The starting design was a 118-residue nanobody modelled against a GIY-YIG domain-containing protein.

Target sequence: MEVTVYILRCSDGSYYTGLTKQEVEARVWEHNEGIYDGYTSKRRPVELVFTETYDRIIDAIARERQIKGWSRVKKEALVALAYERLPELASRKRR

Starting binder: EVQLVESGGGLVQPGRSLTLSCAASGFAFSNSNMGWYRQAPGKQRELVAAIVSGRTKYADSVKGRFTISRDNAKNSIYLQMNSLRPEDTALYYCAAFLRILGIEDTYWGQGTQVTVSS

This is the structural model for those sequences.
Amino acid sequence: MEVTVYILRCSDGSYYTGLTKQEVEARVWEHNEGIYDGYTSKRRPVELVFTETYDRIIDAIARERQIKGWSRVKKEALVALAYERLPELASRKRR
Amino acid sequence: EVQLVESGGGLVQPGRSLTLSCAASGFAFSNSNMGWYRQAPGKQRELVAAIVSGRTKYADSVKGRFTISRDNAKNSIYLQMNSLRPEDTALYYCAAFLRILGIEDTYWGQGTQVTVSS
């Protein structure tokens, strides 16, 4: 079972880090509908800017915790490095 | 184990009312974020109503006709459906939006069929 670490860019320019075993697109939609009351519901709309998929839950949890501890600048650097890869990753995932 | 069991569906005439129930177990029910989705034949599953941190949300198509409520003592949520229309015909699913071990996933029941027909 795959677990995906994902990052949303919020309307105020901040970042939210989440984990899901299900489709990330459904989570993004739910965040934008305000279903997850809290950080993102107050900062809508949110945009998916990063995904990373792991085979092991423990690795995904560790990565999510690592990213959550980063400064905004460090998160921006991660997102920038992955920027050109997001369409490629989505294309490979569909194959 | 998360379990959601819907009940209360059936065949009803247009303009009538139904109440759906969802009994939940396997998670901390109080203050959990929950809702109702529906899926009509050939259509995507859509949100009908949700309770999020004590606030309710409704799809525009049901606003004013449907009411979601929660009874923490019975670990249940309900959907009161008034002024039913043929387009409300669908399989109705109870949903729980849970974060377990930091993982955000939606859990579903098996659904209960609502058919609105003369």

The binder leaned mostly on CDR3, whose residues 103 to 106 ran alongside the target's L19 to Q22, where a strand gives way to a loop. CDR2 met the target's E33, I35 and D37, while framework residues Y37 and L47 rested against target W29 on a helix.

Every structure and binding effect described here was computed, not measured. Each variant was made from the parent, meaning the best design up to that point.

## L101I + G102L

In CDR3, L101 grazed the target's I61 and G102 grazed its L19. The variant was predicted to lose affinity. It could not be placed reliably on the target, so contacts offered no explanation.

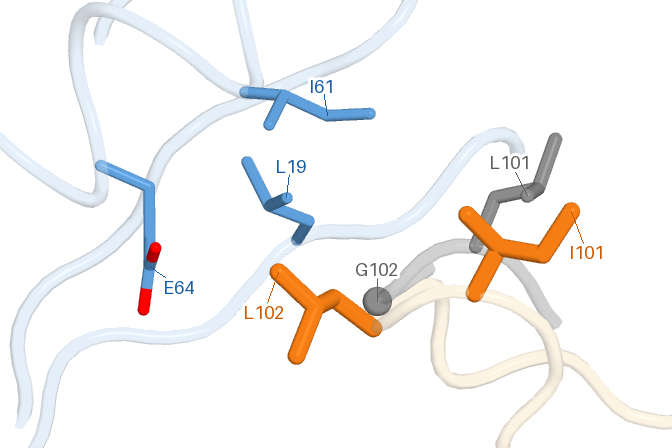
L101I and G102L near target L19, I61 and E64, with old side chains gray, new ones orange and target residues blue. Only one of the repeated predictions is pictured each time, with dashes for its possible hydrogen bonds; the discussion ignores those that don't recur across predictions.

## R99Y + L101K

R99 hydrogen-bonded to target Y16, and L101 brushed target I61. The computed outcome was a large loss of binding, with no dependable binding geometry. Tyrosine may not have reproduced arginine's reach, or lysine's charge may have sat poorly beside a hydrophobic residue.

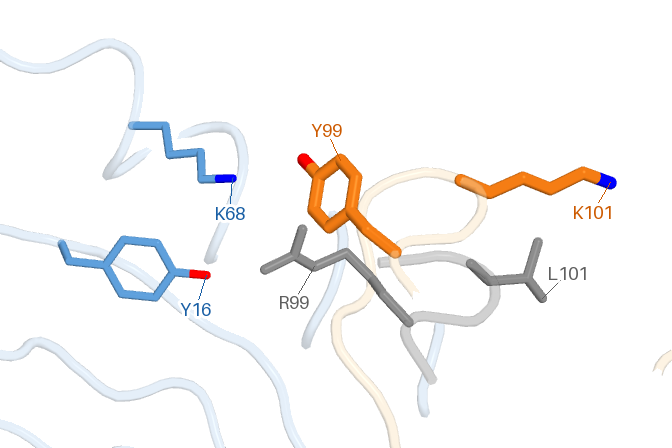
R99Y and L101K with target Y16 and K68.

## N33Y + T106Y

N33 in CDR1 lightly touched target I35. T106 hydrogen-bonded to target R27 and E30, and through its backbone to Q22. The pair was predicted to weaken binding greatly, leaving the pose uncertain. Threonine's hydroxyl can both donate and accept hydrogen bonds close to the backbone, and tyrosine probably held its own too far out.

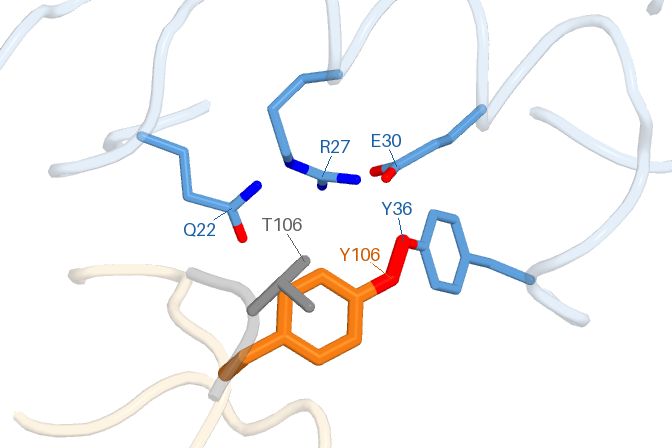
T106Y with target Q22, R27, E30 and Y36.

## I103Y + D105S

I103 lay against the target's L19, T20 and K21, while D105 formed a salt bridge with K21 and hydrogen bonds to its backbone and to T20. This variant was expected to be far less able to bind. No clear pose emerged, but serine cannot form a salt bridge, and tyrosine may have been too bulky.

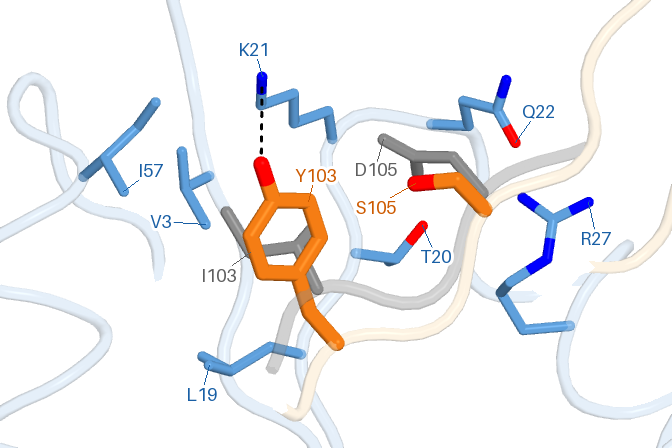
I103Y and D105S beside target L19 to Q22.

## E104V + D105T

E104 hydrogen-bonded to the target's Y6 and Y16, and its backbone bonded to L19 and T20. Next door, D105 held target K21. Predicted affinity fell sharply, and the binder's placement was unresolved. Two short, branched, neutral residues probably gave up both the reach to the tyrosines and the charge pairing.

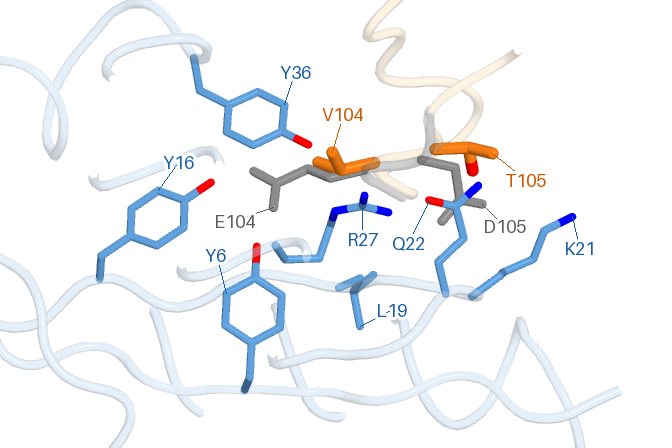
E104V and D105T with target Y6, Y16, K21 and Q22.

## K57R + G102D

K57 in CDR2 leaned on target E33 and hydrogen-bonded to its backbone, while G102 skimmed target L19. The modelled result was a loss of binding. Without a trustworthy pose the cause stayed open, although arginine kept the positive charge and aspartate beside a leucine was the bigger chemical change.

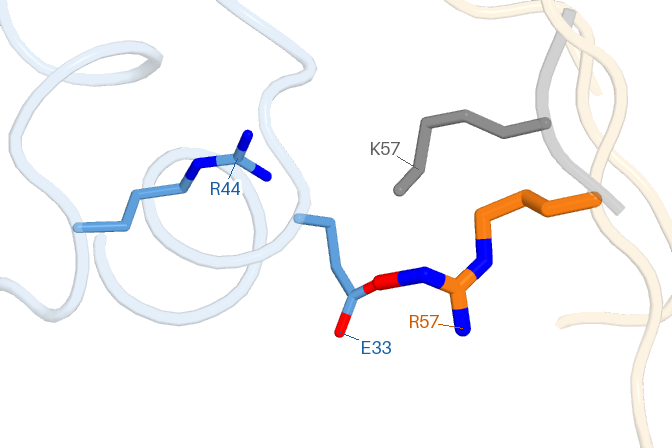
K57R with target E33 and R44.

## I103W + T106I

I103 covered target L19 to K21, and T106 bonded to target R27 and E30. These substitutions were predicted to weaken binding severely, and no reliable complex resulted. Isoleucine shares threonine's branching but lacks its hydroxyl, which may have mattered, as may tryptophan's bulk.

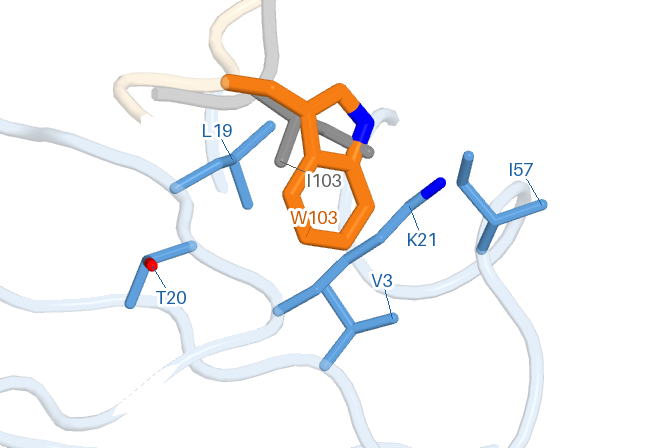
I103W with target V3, L19, T20 and K21.

## V52W + D105N

V52 in CDR2 sat against target I35, and D105 paired with target K21. The calculations left this binder much less able to bind, with no settled orientation. Asparagine keeps aspartate's shape without its charge, which hinted that the charge mattered, but tryptophan could equally have crowded target I35.

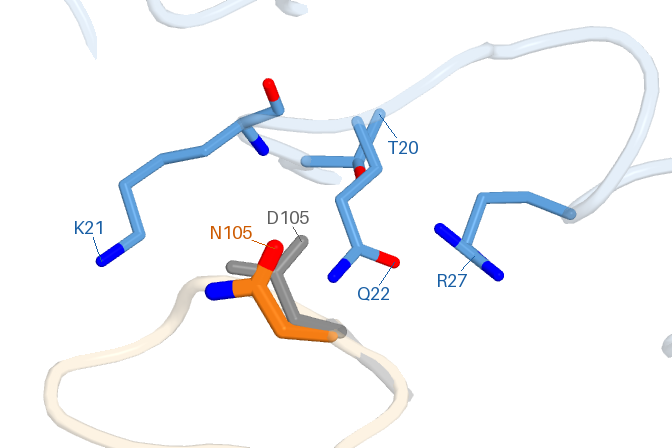
D105N laid onto the parent's pose, with target T20, K21, Q22 and R27.

## E104A + D105E

E104 reached target Y6 and Y16, and D105 engaged target T20 to Q22. The variant lost a great deal of predicted affinity, and its contacts could not be read with confidence. Alanine has no side-chain group to bond with the tyrosines, and glutamate's extra carbon may have misplaced an otherwise suitable charge.

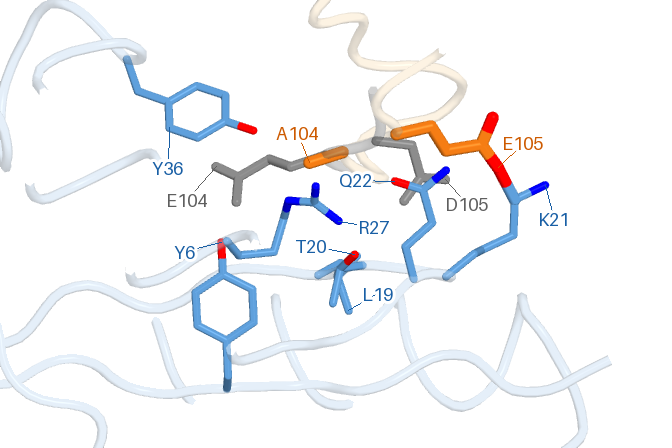
E104A and D105E with target Y6, T20, K21 and Y36.

## F97Y + E104R

F97 in CDR3 rested on target I35. E104 bonded to target Y6 and Y16 and lay against Y36. The predicted outcome was an improvement in binding, and this variant became the parent.

Y97 kept the I35 contact and added one with target E30. R104 retained the backbone bonds, the Y16 hydrogen bond and the Y36 contact, but no longer bonded to Y6. Binder R99 lost its own bond to Y16 and sat near the like charge of target K68. The extra packing from tyrosine, or arginine's long polar side chain among aromatic rings, may have outweighed those costs, but neither substitution was tested alone.

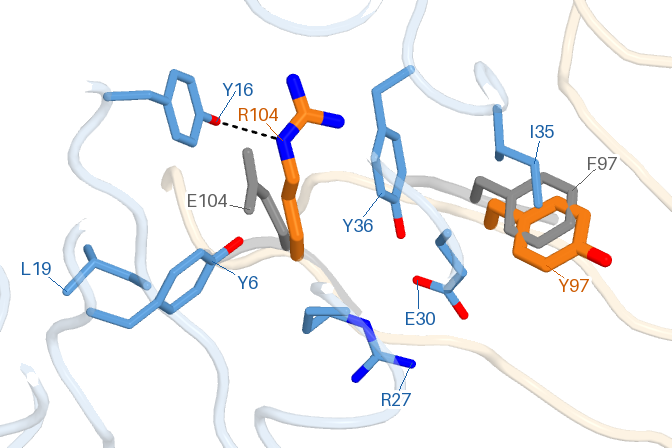
F97Y and E104R with target Y6, Y16, E30, I35 and Y36.

## L101D + R104E

L101 was in marginal contact with target I61, and R104 engaged target Y16 and Y36. The pair was predicted to weaken binding greatly. E104 regained the bond to target Y6 and D101 still grazed I61, but binder Y97 lost its contact with target E30. Restoring a hydrogen bond was evidently not enough, perhaps because the loop had become much more negative.

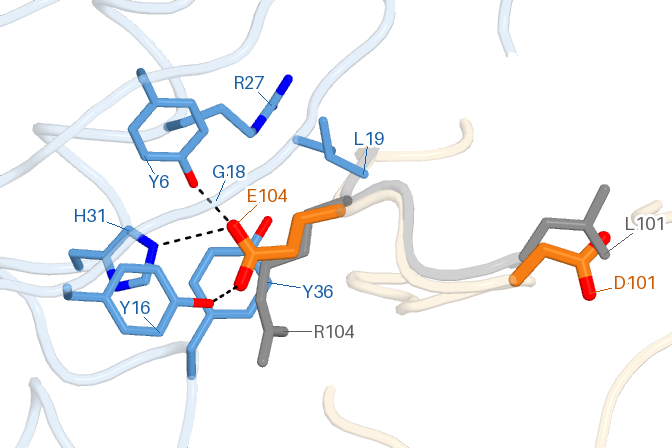
L101D and R104E with target Y6, Y16, L19 and Y36.

## L101I + G102F

L101 and G102 only brushed the target's I61 and L19, respectively. This variant was expected to be less able to bind. I101 remained peripheral, while F102 gained packing against target I61 and R65, so the contacts did not explain the loss. The loop may have depended on glycine's flexibility.

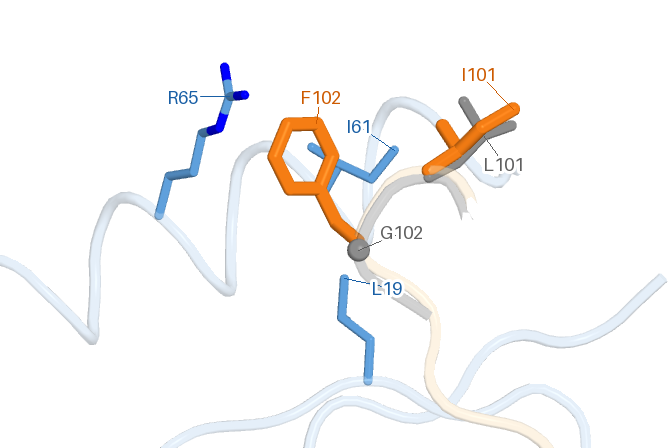
L101I and G102F with target L19, I61 and R65.

## I103W + R104I

In this parent I103 nestled against target V3 and L19 to K21, and R104 bonded to target Y16. Computed affinity dropped steeply, with no convincing pose. Isoleucine could not supply that hydrogen bond, and a large ring at 103 may again have been a poor fit.

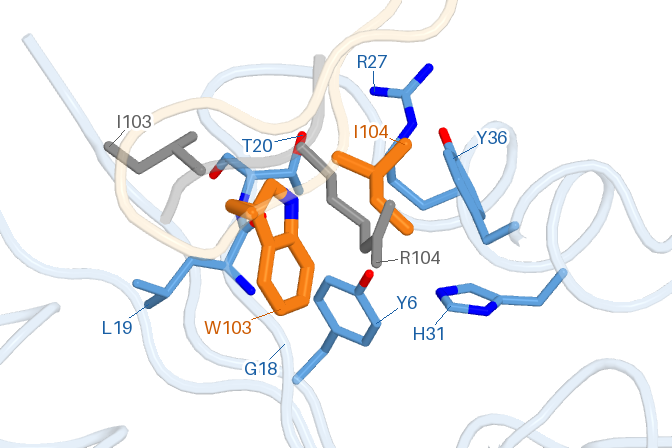
I103W and R104I laid onto the parent's pose, with target Y6, L19, T20 and Y36.

## N31S + V52I

N31 in CDR1 had no consistent target contact, and V52 touched target I35. The modelled outcome was better binding, and both substitutions were carried forward. S31 made no steady contact either, and I52 still met I35. One more carbon may have made that hydrophobic fit snugger, though an indirect effect of S31 could not be excluded.

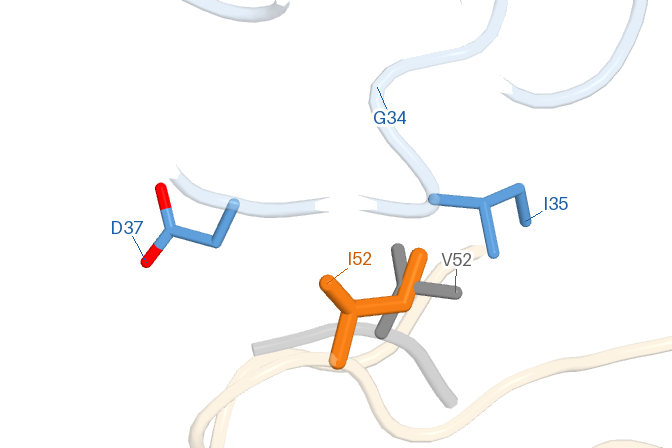
V52I with target G34, I35 and D37.

## Y97W + R104G

Y97 lay against target E30 and I35, and R104 reached target Y16 and Y36. The substitutions were predicted to weaken binding drastically, and the pose was indeterminate. Glycine removed the side chain and may have loosened the backbone that paired with target L19, obscuring any effect of tryptophan.

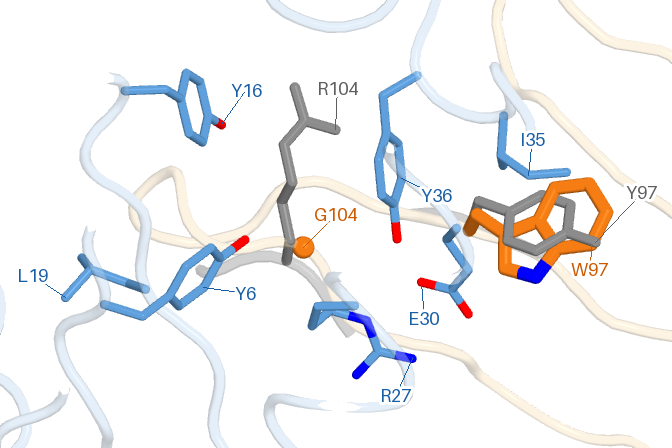
Y97W and R104G laid onto the parent's pose, with target Y16, E30, I35 and Y36.

## K57Y + R104D

K57 now formed a salt bridge with target E33, while R104 bonded to target Y16. The variant was expected to bind far less well, and it found no dependable placement. Tyrosine could not keep the salt bridge, and aspartate was probably too short to stand in for arginine.

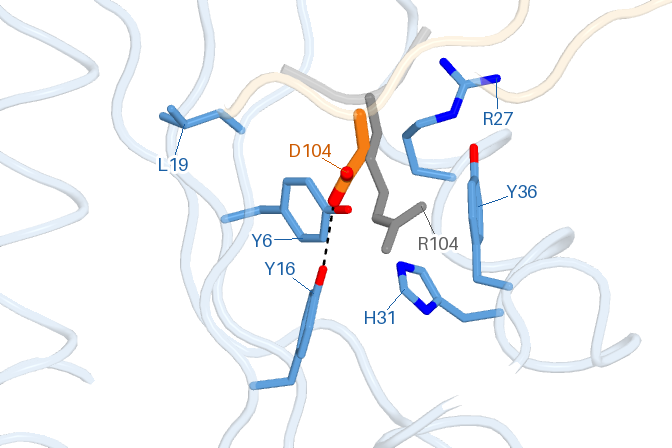
R104D with target Y6, Y16, L19 and Y36.

## I52K + R104M

I52 made a hydrophobic contact with target I35, and R104 met target Y16 and Y36. The variant suffered a large predicted loss of affinity, with its geometry unclear. Lysine probably put a charge against a greasy surface, while methionine offered length without arginine's hydrogen-bonding tip.

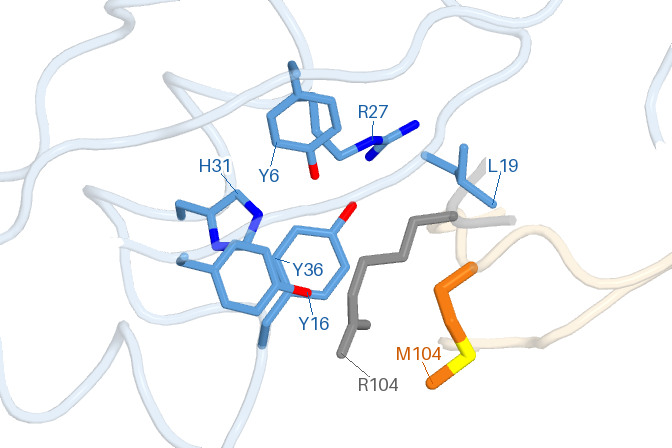
R104M with target Y6, Y16, L19 and Y36.

## D105H + Y107W

D105 hydrogen-bonded to target T20 and the backbone of K21 and Q22, besides forming its salt bridge. Y107 just reached target K21. The computed outcome was a heavy loss of binding, without a reliable pose. A mostly neutral histidine ring seemed unlikely to sustain aspartate's network.

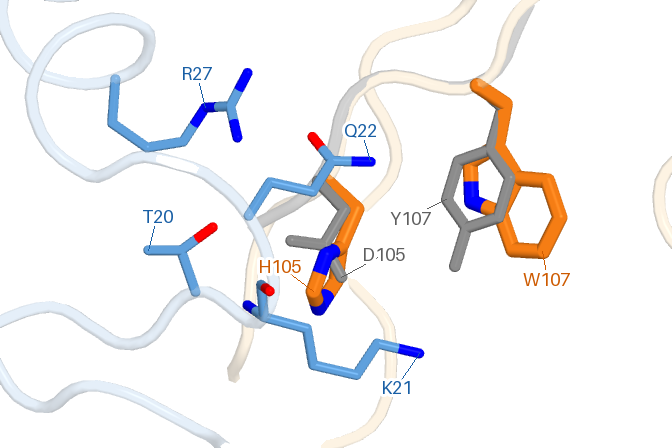
D105H and Y107W laid onto the parent's pose, with target T20, K21, Q22 and R27.

## G102V + D105Q

G102 skimmed target L19, and D105 gripped target T20 to Q22. The pair was predicted to weaken binding greatly. V102 made only glancing contact with target L19 and I61. Q105 still lay against target K21 and Q22, but the hydrogen bonds and salt bridge were gone, a likely contributor to the loss.

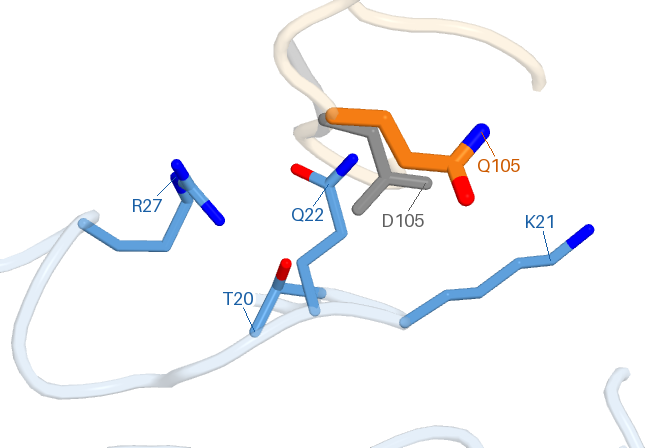
D105Q with target T20, K21, Q22 and R27.

## What this target wants

The best design carried N31S + V52I + F97Y + E104R. It was predicted to bind far better than the starting design, with moderate confidence in the modelled interface.

Final binder: EVQLVESGGGLVQPGRSLTLSCAASGFAFSSSNMGWYRQAPGKQRELVAAIISGRTKYADSVKGRFTISRDNAKNSIYLQMNSLRPEDTALYYCAAYLRILGIRDTYWGQGTQVTVSS

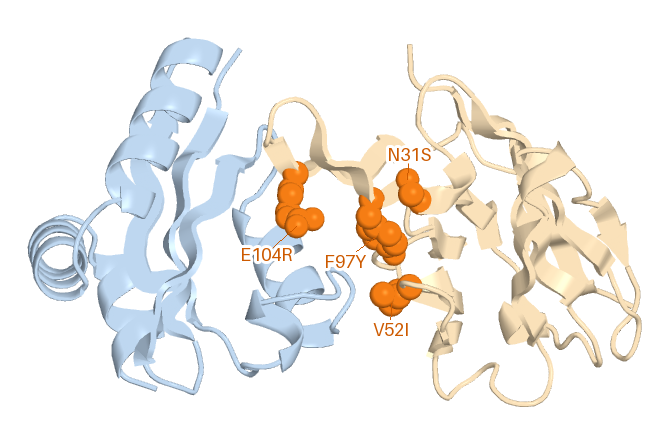
The final complex, with the target pale blue, the binder pale orange and side chains that differ from the start as orange spheres.

The predictions favored a CDR3 that paired its backbone with the target's L19 and T20 and held four kinds of side chain along that stretch. Position 103 suited a medium-sized aliphatic residue, and 104 a long polar one able to bond to target Y16, with arginine in the best design. Position 105 suited aspartate, short and negative, against target T20 to Q22, and 106 a small hydroxyl for target R27 and E30.

Around that core, the favored binder met target I35 with I52 and Y97, paired K57 with target E33, bonded S53 to target D37 and rested L47 on target W29.

The predictions disfavored variants with large aromatics at 103, short or nonpolar residues at 104, a bulky or charged residue at 52, or any tested replacement of D105 or T106. Even variants altering the lightly engaged L101 or G102 always fared worse, so little contact did not mean freedom to change. Because substitutions came in pairs, these preferences are inferences, best supported at 104 and 105, where the most alternatives were tried.